# Minibinder design against UPF0250 protein Q91_1753

The target is UPF0250 protein Q91_1753, from Gammaproteobacteria.

Target sequence: MTDNPDDQHNALMDYPCEFTIKTMGLSNIEFDVIVVEIVRRHAPDLSENAVSSKFSKSKKYVSVSITLTAQNKQQMDAIYQDLTDCEHVLMSL

Starting binder sequence: HYSPAEREFLRGQHGRMYSAIEKKAREVGGDVAALYEFVAFAWDMVKDSKAMRGVFPNVLRDLRGIVLPEVQRMMAERIARDLQ

The predicted pose of the binder on its target:
């Protein structure tokens, strides 16, 4: 009842929704592995194709971006709390 | 197109971004060039983040127009102290 097919783009279900997590770490470690492990702790169905990375100009830093279908606020809060707690995650967006 | 709850979540991340920049500044001490590189890459990440730019439309301007000049000022101050 609350969803109208003509308004499916406005079915403002906070969840599930697509969200892209962006993180920064040093390039001299396996930062992508660290971030993927954290995210999979809370999103075990994460596809390997959901992960991309980009180096800084000097290649000192790497950003790892993970696109997932977020299921609820609690899931996202848990992911970002673990990212914040991780010493290797220099920044998360 | 972002709910109030989503905006509040992103506000937290927005604040944590600046806290991370401050933490990096303390860690690198006098290596202001290293701080500049960190902030420039953060700018690049925000440029690629539709969510952050959508909720904080001035964030790119603020990072480039406010934060990077402050890093440059810190470098100038440290050089001046070293000459005394």
């Amino acid at each position: 009842m609350t969803d109208n097919p003509d308004d499916q783009h406005n079915a403002l279900m906070d969840y599930p929704c697509e969200f892209t997590i962006k993180t920064m770490g040093l390039s001299n470690i396996e930062f992508d592995v660290i971030v993927v492990e954290i995210v999979r702790r809370h999103a075990p169905d994460l596809s390997e194709n959901a992960v991309s990375s980009k180096f800084s100009k000097s290649k000192k830093y790497v950003s790892v971006s993970i696109t997932l279908t977020a299921q609820n606020k609690q899931q996202m809060d848990a992911i970002y709390q673990d990212l914040t707690d991780c010493e290797h995650v220099l920044m998360s967006l | 197109h972002y709910s109030p709850a989503e905006r509040e979540f992103l506000r937290g991340q927005h604040g944590r971004m600046y806290s991370a920049i401050e933490k990096k500044a303390r860690e690198v001490g006098g290596d202001v060039a290293a701080l500049y590189e960190f902030v420039a890459f953060a700018w690049d990440m925000v440029k690629d983040s539709k969510a952050m730019r959508g909720v904080f439309p001035n964030v790119l301007r603020d990072l480039r127009g406010i934060v990077l000049p402050e890093v440059q000022r810190m470098m100038a101050e440290r050089i001046a102290r070293d000459l005394q």

All structures here, and all gains, losses and ties in binding, are computed rather than measured.

1. The prediction for L10F, F38E and D48F places this candidate far below the starting design, which remains the current lead. In the lead, binder Phe38 on helix 2 rests against target Met24, Tyr61, Leu90 and Met91, binder Asp48 pairs with target Lys54, and binder Leu10 grazes target Phe19. The candidate has no reliable pose. A carboxylate in that hydrophobic patch is a plausible cause, though the substitutions are not tested separately.

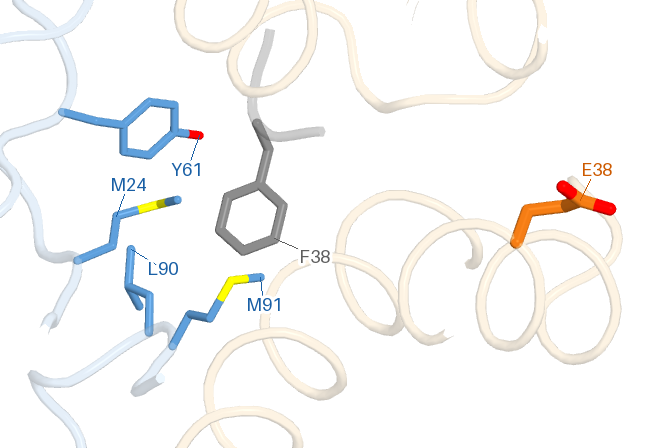
F38E laid onto the earlier pose, with the old side chain gray, the new one orange, and target Met24, Tyr61, Leu90 and Met91 blue. Each close-up shows one of several predicted models, with close polar atoms joined by dashes; some don't hold up in repeat predictions, and the text doesn't count them.

2. With E6G, F38W and D48L, predicted recognition of the target is better, and this candidate becomes the current lead. Binder Trp38 keeps target Met24, Tyr61 and Met91 but loses Leu90. Binder Leu48, in a loop, gives up the salt bridge to target Lys54, while position 6 trades a faint contact with target Cys17 for one with Met13. The pose moves, and binder Arg16 gains a hydrogen bond to the backbone of target Ser92. This comparison cannot credit any one substitution.

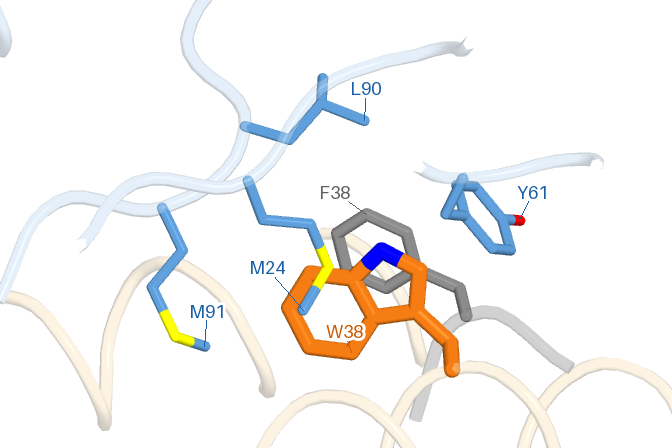
F38W beside target Met24, Tyr61, Leu90 and Met91.

3. The binder is altered by E8M, R16E and A20V, and its predicted grip loosens greatly. All three lie on helix 1, where the lead's Glu8 pairs with target Lys73, its Arg16 meets target Tyr80 and Ser92, and its Ala20 sits against target Met91. No dependable pose emerges, so lost polar contacts and crowding both remain possible causes.

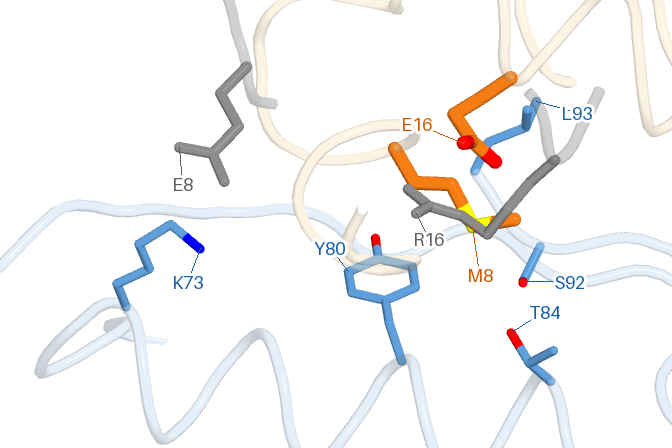
R16E and E8M with target Lys73, Tyr80, Thr84, Ser92 and Leu93.

4. In the modelled complex, F41K is a strongly affinity-reducing substitution. Binder Phe41 on helix 2 covers target Met24, Phe55, Ser56, Tyr61, Val62 and Ser63, mostly strand residues. The lysine candidate cannot be placed with confidence. Target Lys54, Lys57 and Lys59 lie nearby, so the added positive charge may be repelled.

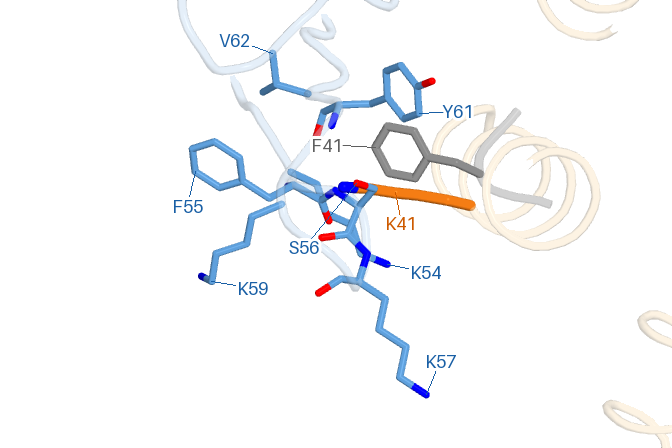
F41K laid onto the earlier pose, near target Lys54, Phe55, Ser56, Lys57, Lys59 and Tyr61.

5. S3T, R16E and M52Q, placed in the current lead, shift predicted binding sharply for the worse. In the lead, binder Ser3 hydrogen-bonds to the backbone of target Ala11, and binder Met52 on helix 3 touches target Leu93. The new pose is uncertain. R16E is shared with candidate 3, which casts suspicion on the charge reversal without isolating it.

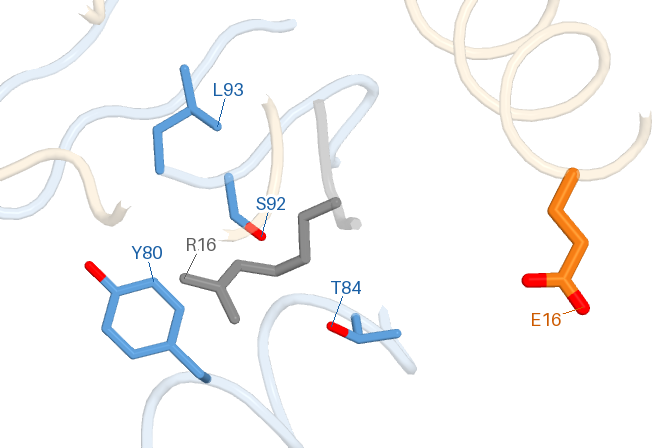
R16E laid onto the earlier pose, near target Tyr80, Thr84, Ser92 and Leu93.

6. The candidate carrying E8R, I21F and S49A is predicted to be strongly affinity-lowering. Binder Arg8 loses the salt bridge that glutamate makes with target Lys73, and binder Phe21 loses isoleucine's contact with target Met91. Binder loop position 49 has no lasting contact either way. Charge repulsion or the bulkier ring could account for the displaced pose.

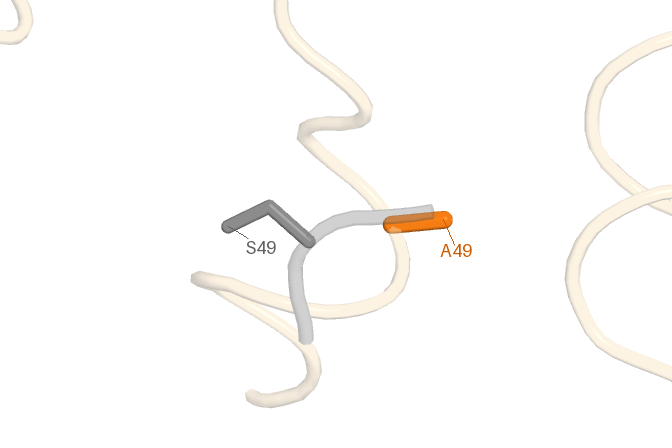
S49A with the old binder laid onto the new pose and no target residue near enough to draw.

7. Modelling R16D alone places it far below the current lead. Binder Arg16 lies against target Tyr80 and hydrogen-bonds to the Ser92 backbone, whereas aspartate only brushes target Ser92 and Leu93. New hydrogen bonds from binder Glu37 to target Ser56 and the Ser58 backbone do not compensate. Arginine's reach and hydrogen-bond donors probably matter, consistent with both R16E candidates.

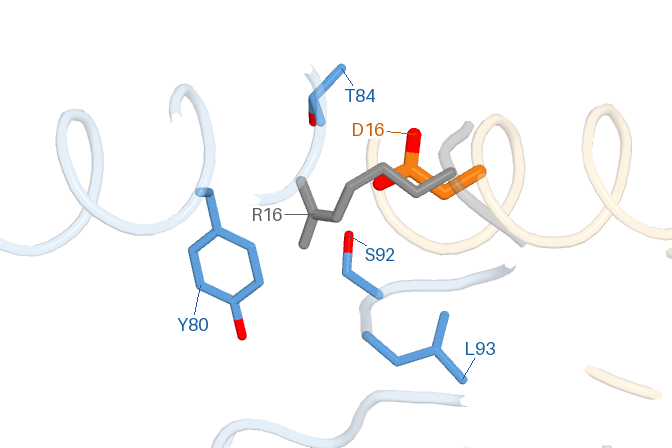
R16D with target Tyr80, Thr84, Ser92 and Leu93.

8. With Y2S, M45D and K50T, computed recognition of the target is much poorer. Binder Met45 on helix 2 spans target Lys22, Met24, Ser63, Met91 and Leu93. In a shifted pose, aspartate exchanges all this for a salt bridge to target Lys54. Binder Ser2 loses tyrosine's contacts with target Asn10 and Ala11, and binder position 50 stays unengaged. The lost methionine packing is a likely but unisolated cause.

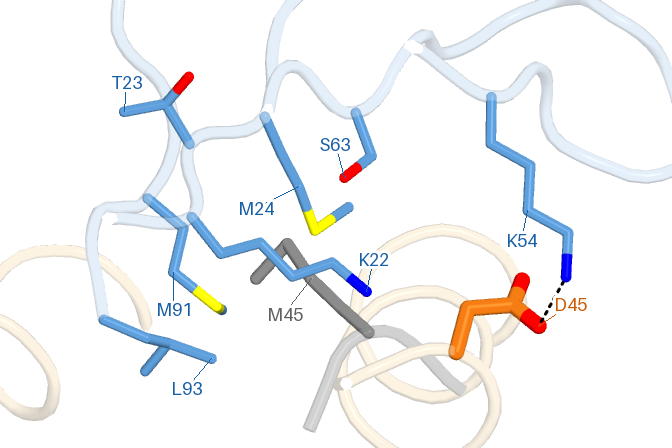
M45D with target Lys22, Met24, Lys54, Ser63, Met91 and Leu93.

9. The binder is altered by E37N, and its modelled grip becomes far looser. Binder Glu37 on helix 2 hydrogen-bonds to target Ser58, while asparagine finds no stable partner and the pose changes. Glutamate's length, its negative charge or both may suit this lysine-rich target loop.

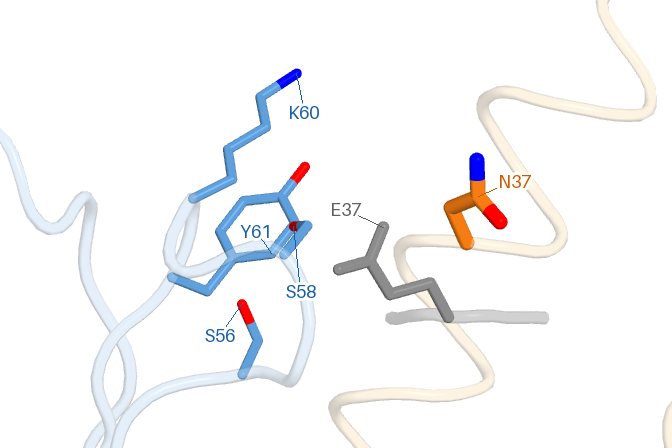
E37N with target Ser56, Ser58, Lys60 and Tyr61.

10. In the predicted complex, W38F is an affinity-enhancing substitution, and this candidate becomes the current lead. The restored binder Phe38 regains target Leu90 while keeping Met24, Tyr61 and Met91, suggesting that the smaller ring fits better. Binder Arg16 adds packing against target Ser92 and binder Met52 against target Lys22, although binder Met45 leaves target Met91. E6G and D48L carry forward, and the gain in candidate 2 now appears to come from one or both of them.

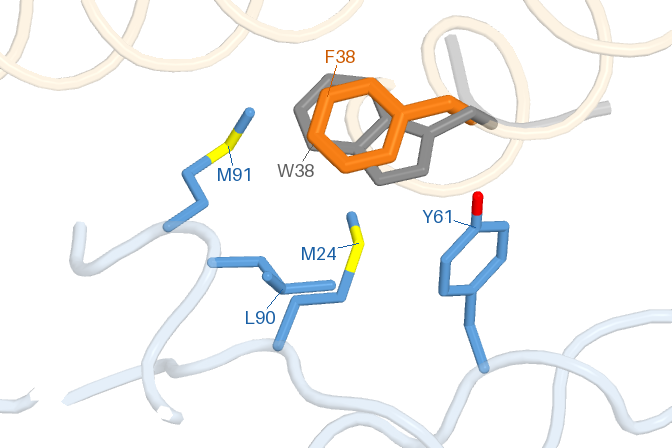
W38F beside target Met24, Tyr61, Leu90 and Met91.

11. F38H, introduced into the current lead, shifts predicted binding very unfavorably. No trustworthy pose remains to show what becomes of the contacts with target Met24, Tyr61, Leu90 and Met91. Histidine is aromatic but smaller and more polar than phenylalanine, so this patch seems to need hydrophobicity as well as a ring's shape.

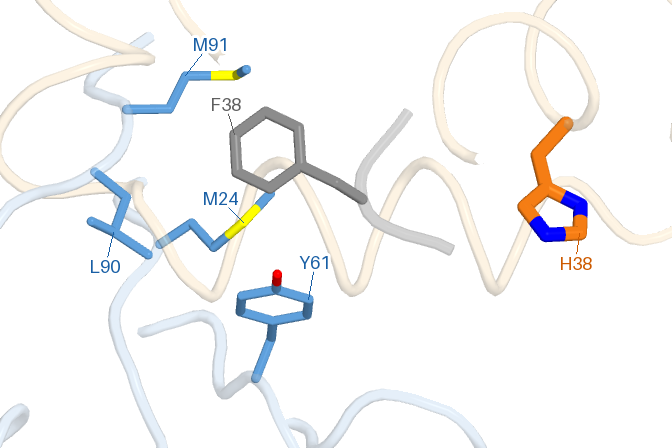
F38H laid onto the earlier pose, beside target Met24, Tyr61, Leu90 and Met91.

12. F41D is predicted to be affinity-preserving, and the current lead stays. Binder Asp41 gives up much of the ring's packing but still touches target Ser56 and Tyr61, and it hydrogen-bonds to Ser56 and Ser58. Binder Glu37 swaps its hydrogen bond to target Ser58 for a salt bridge with Lys60. Polar contacts apparently offset the lost packing, and the contrast with F41K suggests that the sign of the charge matters.

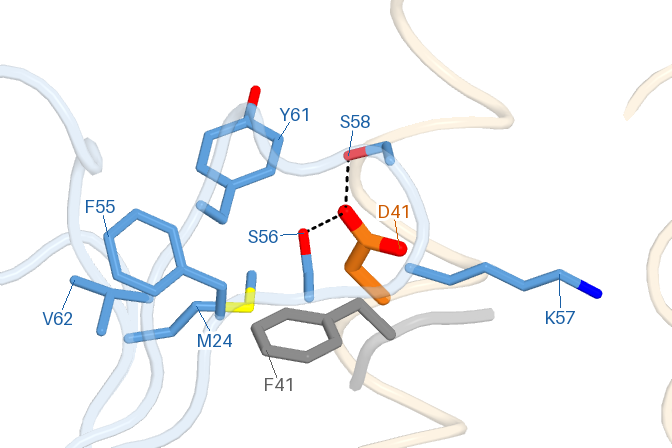
F41D with target Met24, Phe55, Ser56, Ser58 and Tyr61.

13. The calculation for A20V alone puts it far below the current lead. Binder Val20 still meets target Met91, but the pose moves, and binder Glu8, Phe9 and Gln13 lose target Lys73, Met13 and Leu93, respectively. Binder Phe9 picks up target Met76. The branched side chain may act as a wedge where alanine lets helix 1 sit close.

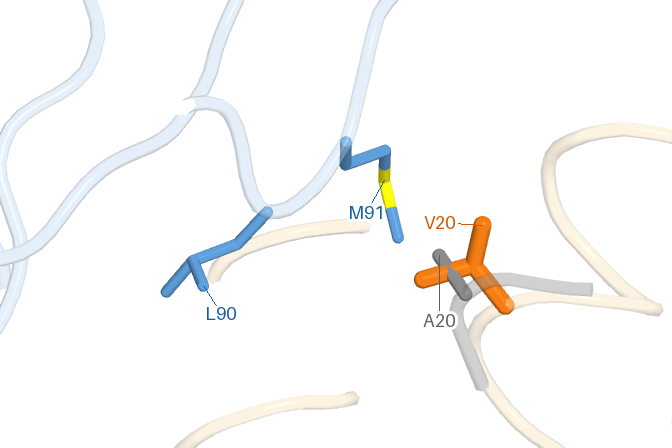
A20V beside target Leu90 and Met91.

14. In the F41L candidate, predicted recognition of the target is poorer. Binder Leu41 keeps most of the ring's partners, exchanging target Phe55 for Lys54. Binder Glu37 gains contacts with the nearby target loop, but helix 1 loses its salt bridge to target Lys73 and some packing on Met91 and Ser92. Leucine may fall short because it offers neither phenylalanine's flat face nor aspartate's hydrogen bonds.

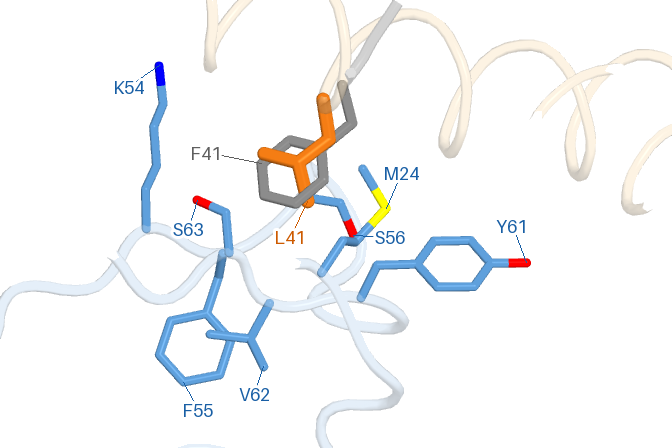
F41L with target Met24, Lys54, Phe55, Ser56, Tyr61 and Ser63.

15. The binder is altered by Y2N, and its expected grip stays about the same, so the current lead is kept. Binder Tyr2, in the N-terminal loop, leans on target Ala11, whereas asparagine makes no persistent contact. The pose shifts without evident cost, suggesting that this contact is dispensable.

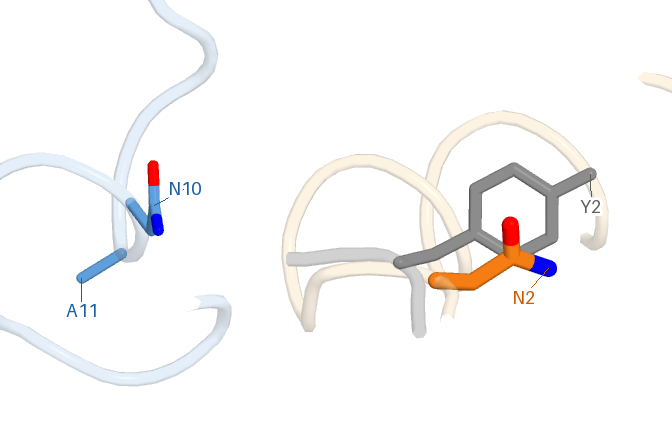
Y2N near target Asn10 and Ala11.

16. Together, G6A, E37V and F41W make a strongly affinity-reducing change in the model. The candidate has no credible pose. Valine cannot form binder Glu37's side-chain hydrogen bond to target Ser58, and tryptophan may be too large for binder Phe41's site. Binder Gly6 only skims target Ala11 and Met13 in the lead, making it a weaker suspect, though the effects are not separated.

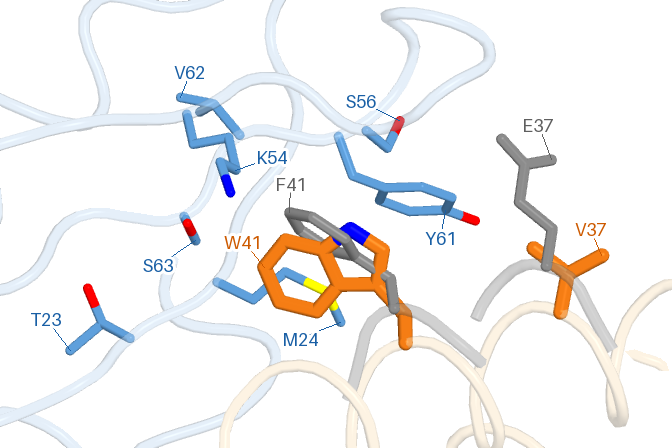
F41W and E37V with target Met24, Lys54, Ser56, Tyr61 and Ser63.

17. S3N, placed in the current lead, leaves predicted binding about where it is and is not retained. Binder Ser3 lightly touches the target loop from Asn10 to Met13, while asparagine hydrogen-bonds to the backbone of target Leu12. Binder Met52 also loses target Lys22. A bond between loops may gain little over bonding to water.

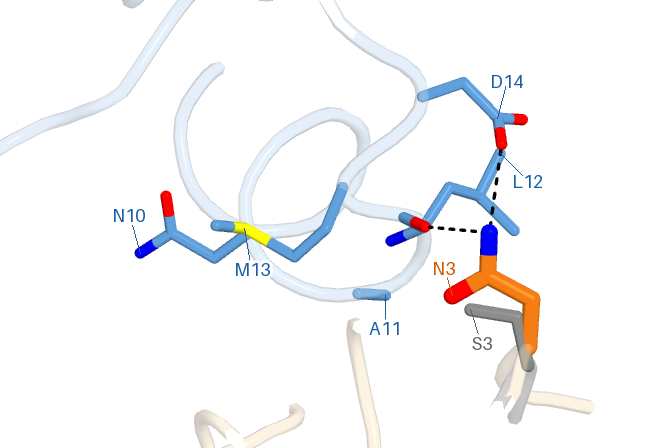
S3N along target Asn10, Ala11, Leu12, Met13 and Asp14.

18. G6R is computed to be affinity-preserving, and the current lead keeps glycine. Binder Arg6 on helix 1 settles against target Met13, which glycine scarcely reaches, with no contact changes elsewhere. The position appears to have room for a long side chain without rewarding it.

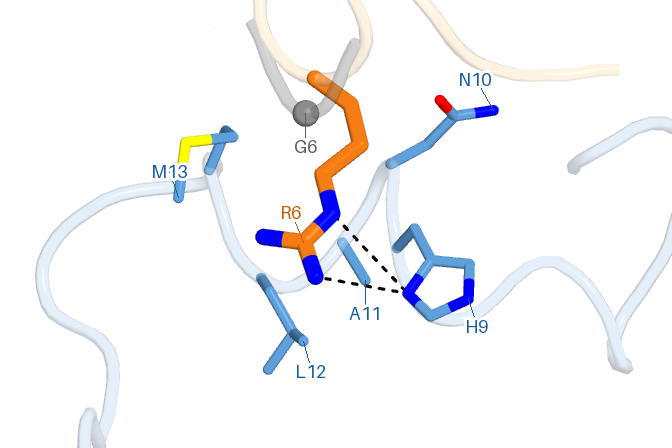
G6R near target His9, Asn10, Ala11, Leu12 and Met13.

19. The prediction for G6L, F9Y and A33P places this candidate below the current lead. Binder Leu6 reaches target Phe19, and binder Tyr9 keeps target Phe19 and Tyr80 but loses Met13. As the pose moves, binder Glu8 and Arg16 lose their bonds to target Lys73 and Ser92, respectively. Binder position 33 has no steady partner before or after, though proline could disturb helix 2. The contacts do not single out a cause.

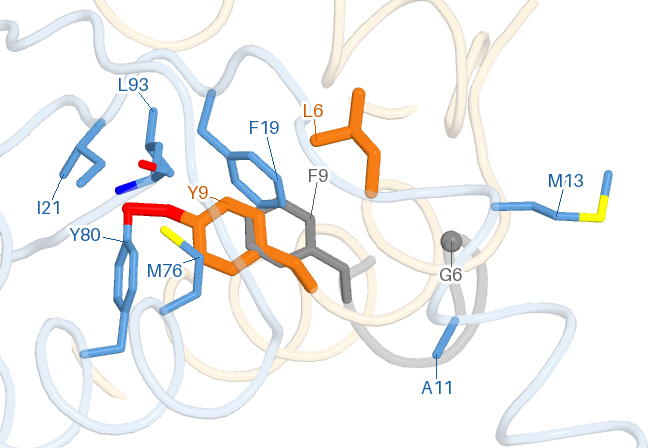
F9Y and G6L with target Ala11, Met13, Phe19, Met76 and Tyr80.

The best design overall is candidate 10, which differs from the start only by E6G and D48L. It is predicted to bind far better than the starting design, with a confidently modelled interface. Neither new residue makes substantial contact with the target, so direct contacts do not explain the gain.

Final binder sequence: HYSPAGREFLRGQHGRMYSAIEKKAREVGGDVAALYEFVAFAWDMVKLSKAMRGVFPNVLRDLRGIVLPEVQRMMAERIARDLQ

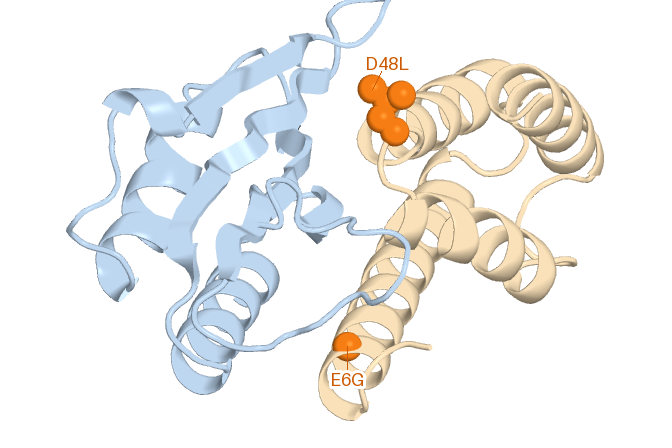
The whole final complex, with the target pale blue, the binder pale orange and the side chains that differ from the start as orange spheres.

The predictions favor a binder that lays two helices over the target's hydrophobic strand residues and secures the edges with polar contacts. On binder helix 2, position 38 favors phenylalanine against target Met24, Tyr61, Leu90 and Met91, with tryptophan poorer and histidine far poorer. Binder position 37 favors glutamate over asparagine beside target Ser58. Binder position 41 accepts phenylalanine for packing or aspartate for hydrogen bonding, while leucine and especially lysine are disfavored. Binder Met45 supplies broad hydrophobic contact and seems worth keeping, although it is changed only alongside other residues.

On binder helix 1, the predictions favor Arg16 reaching target Tyr80 and the Ser92 backbone, and a small Ala20 against target Met91. They argue against an acid at the first position and valine at the second. Binder Glu8 opposite target Lys73, and the hydrophobic binder residues Phe9 and Ile21, also look useful, though the evidence comes from combined substitutions. The single substitutions at binder positions 2, 3 and 6 make little predicted difference, so these positions appear to offer the most freedom.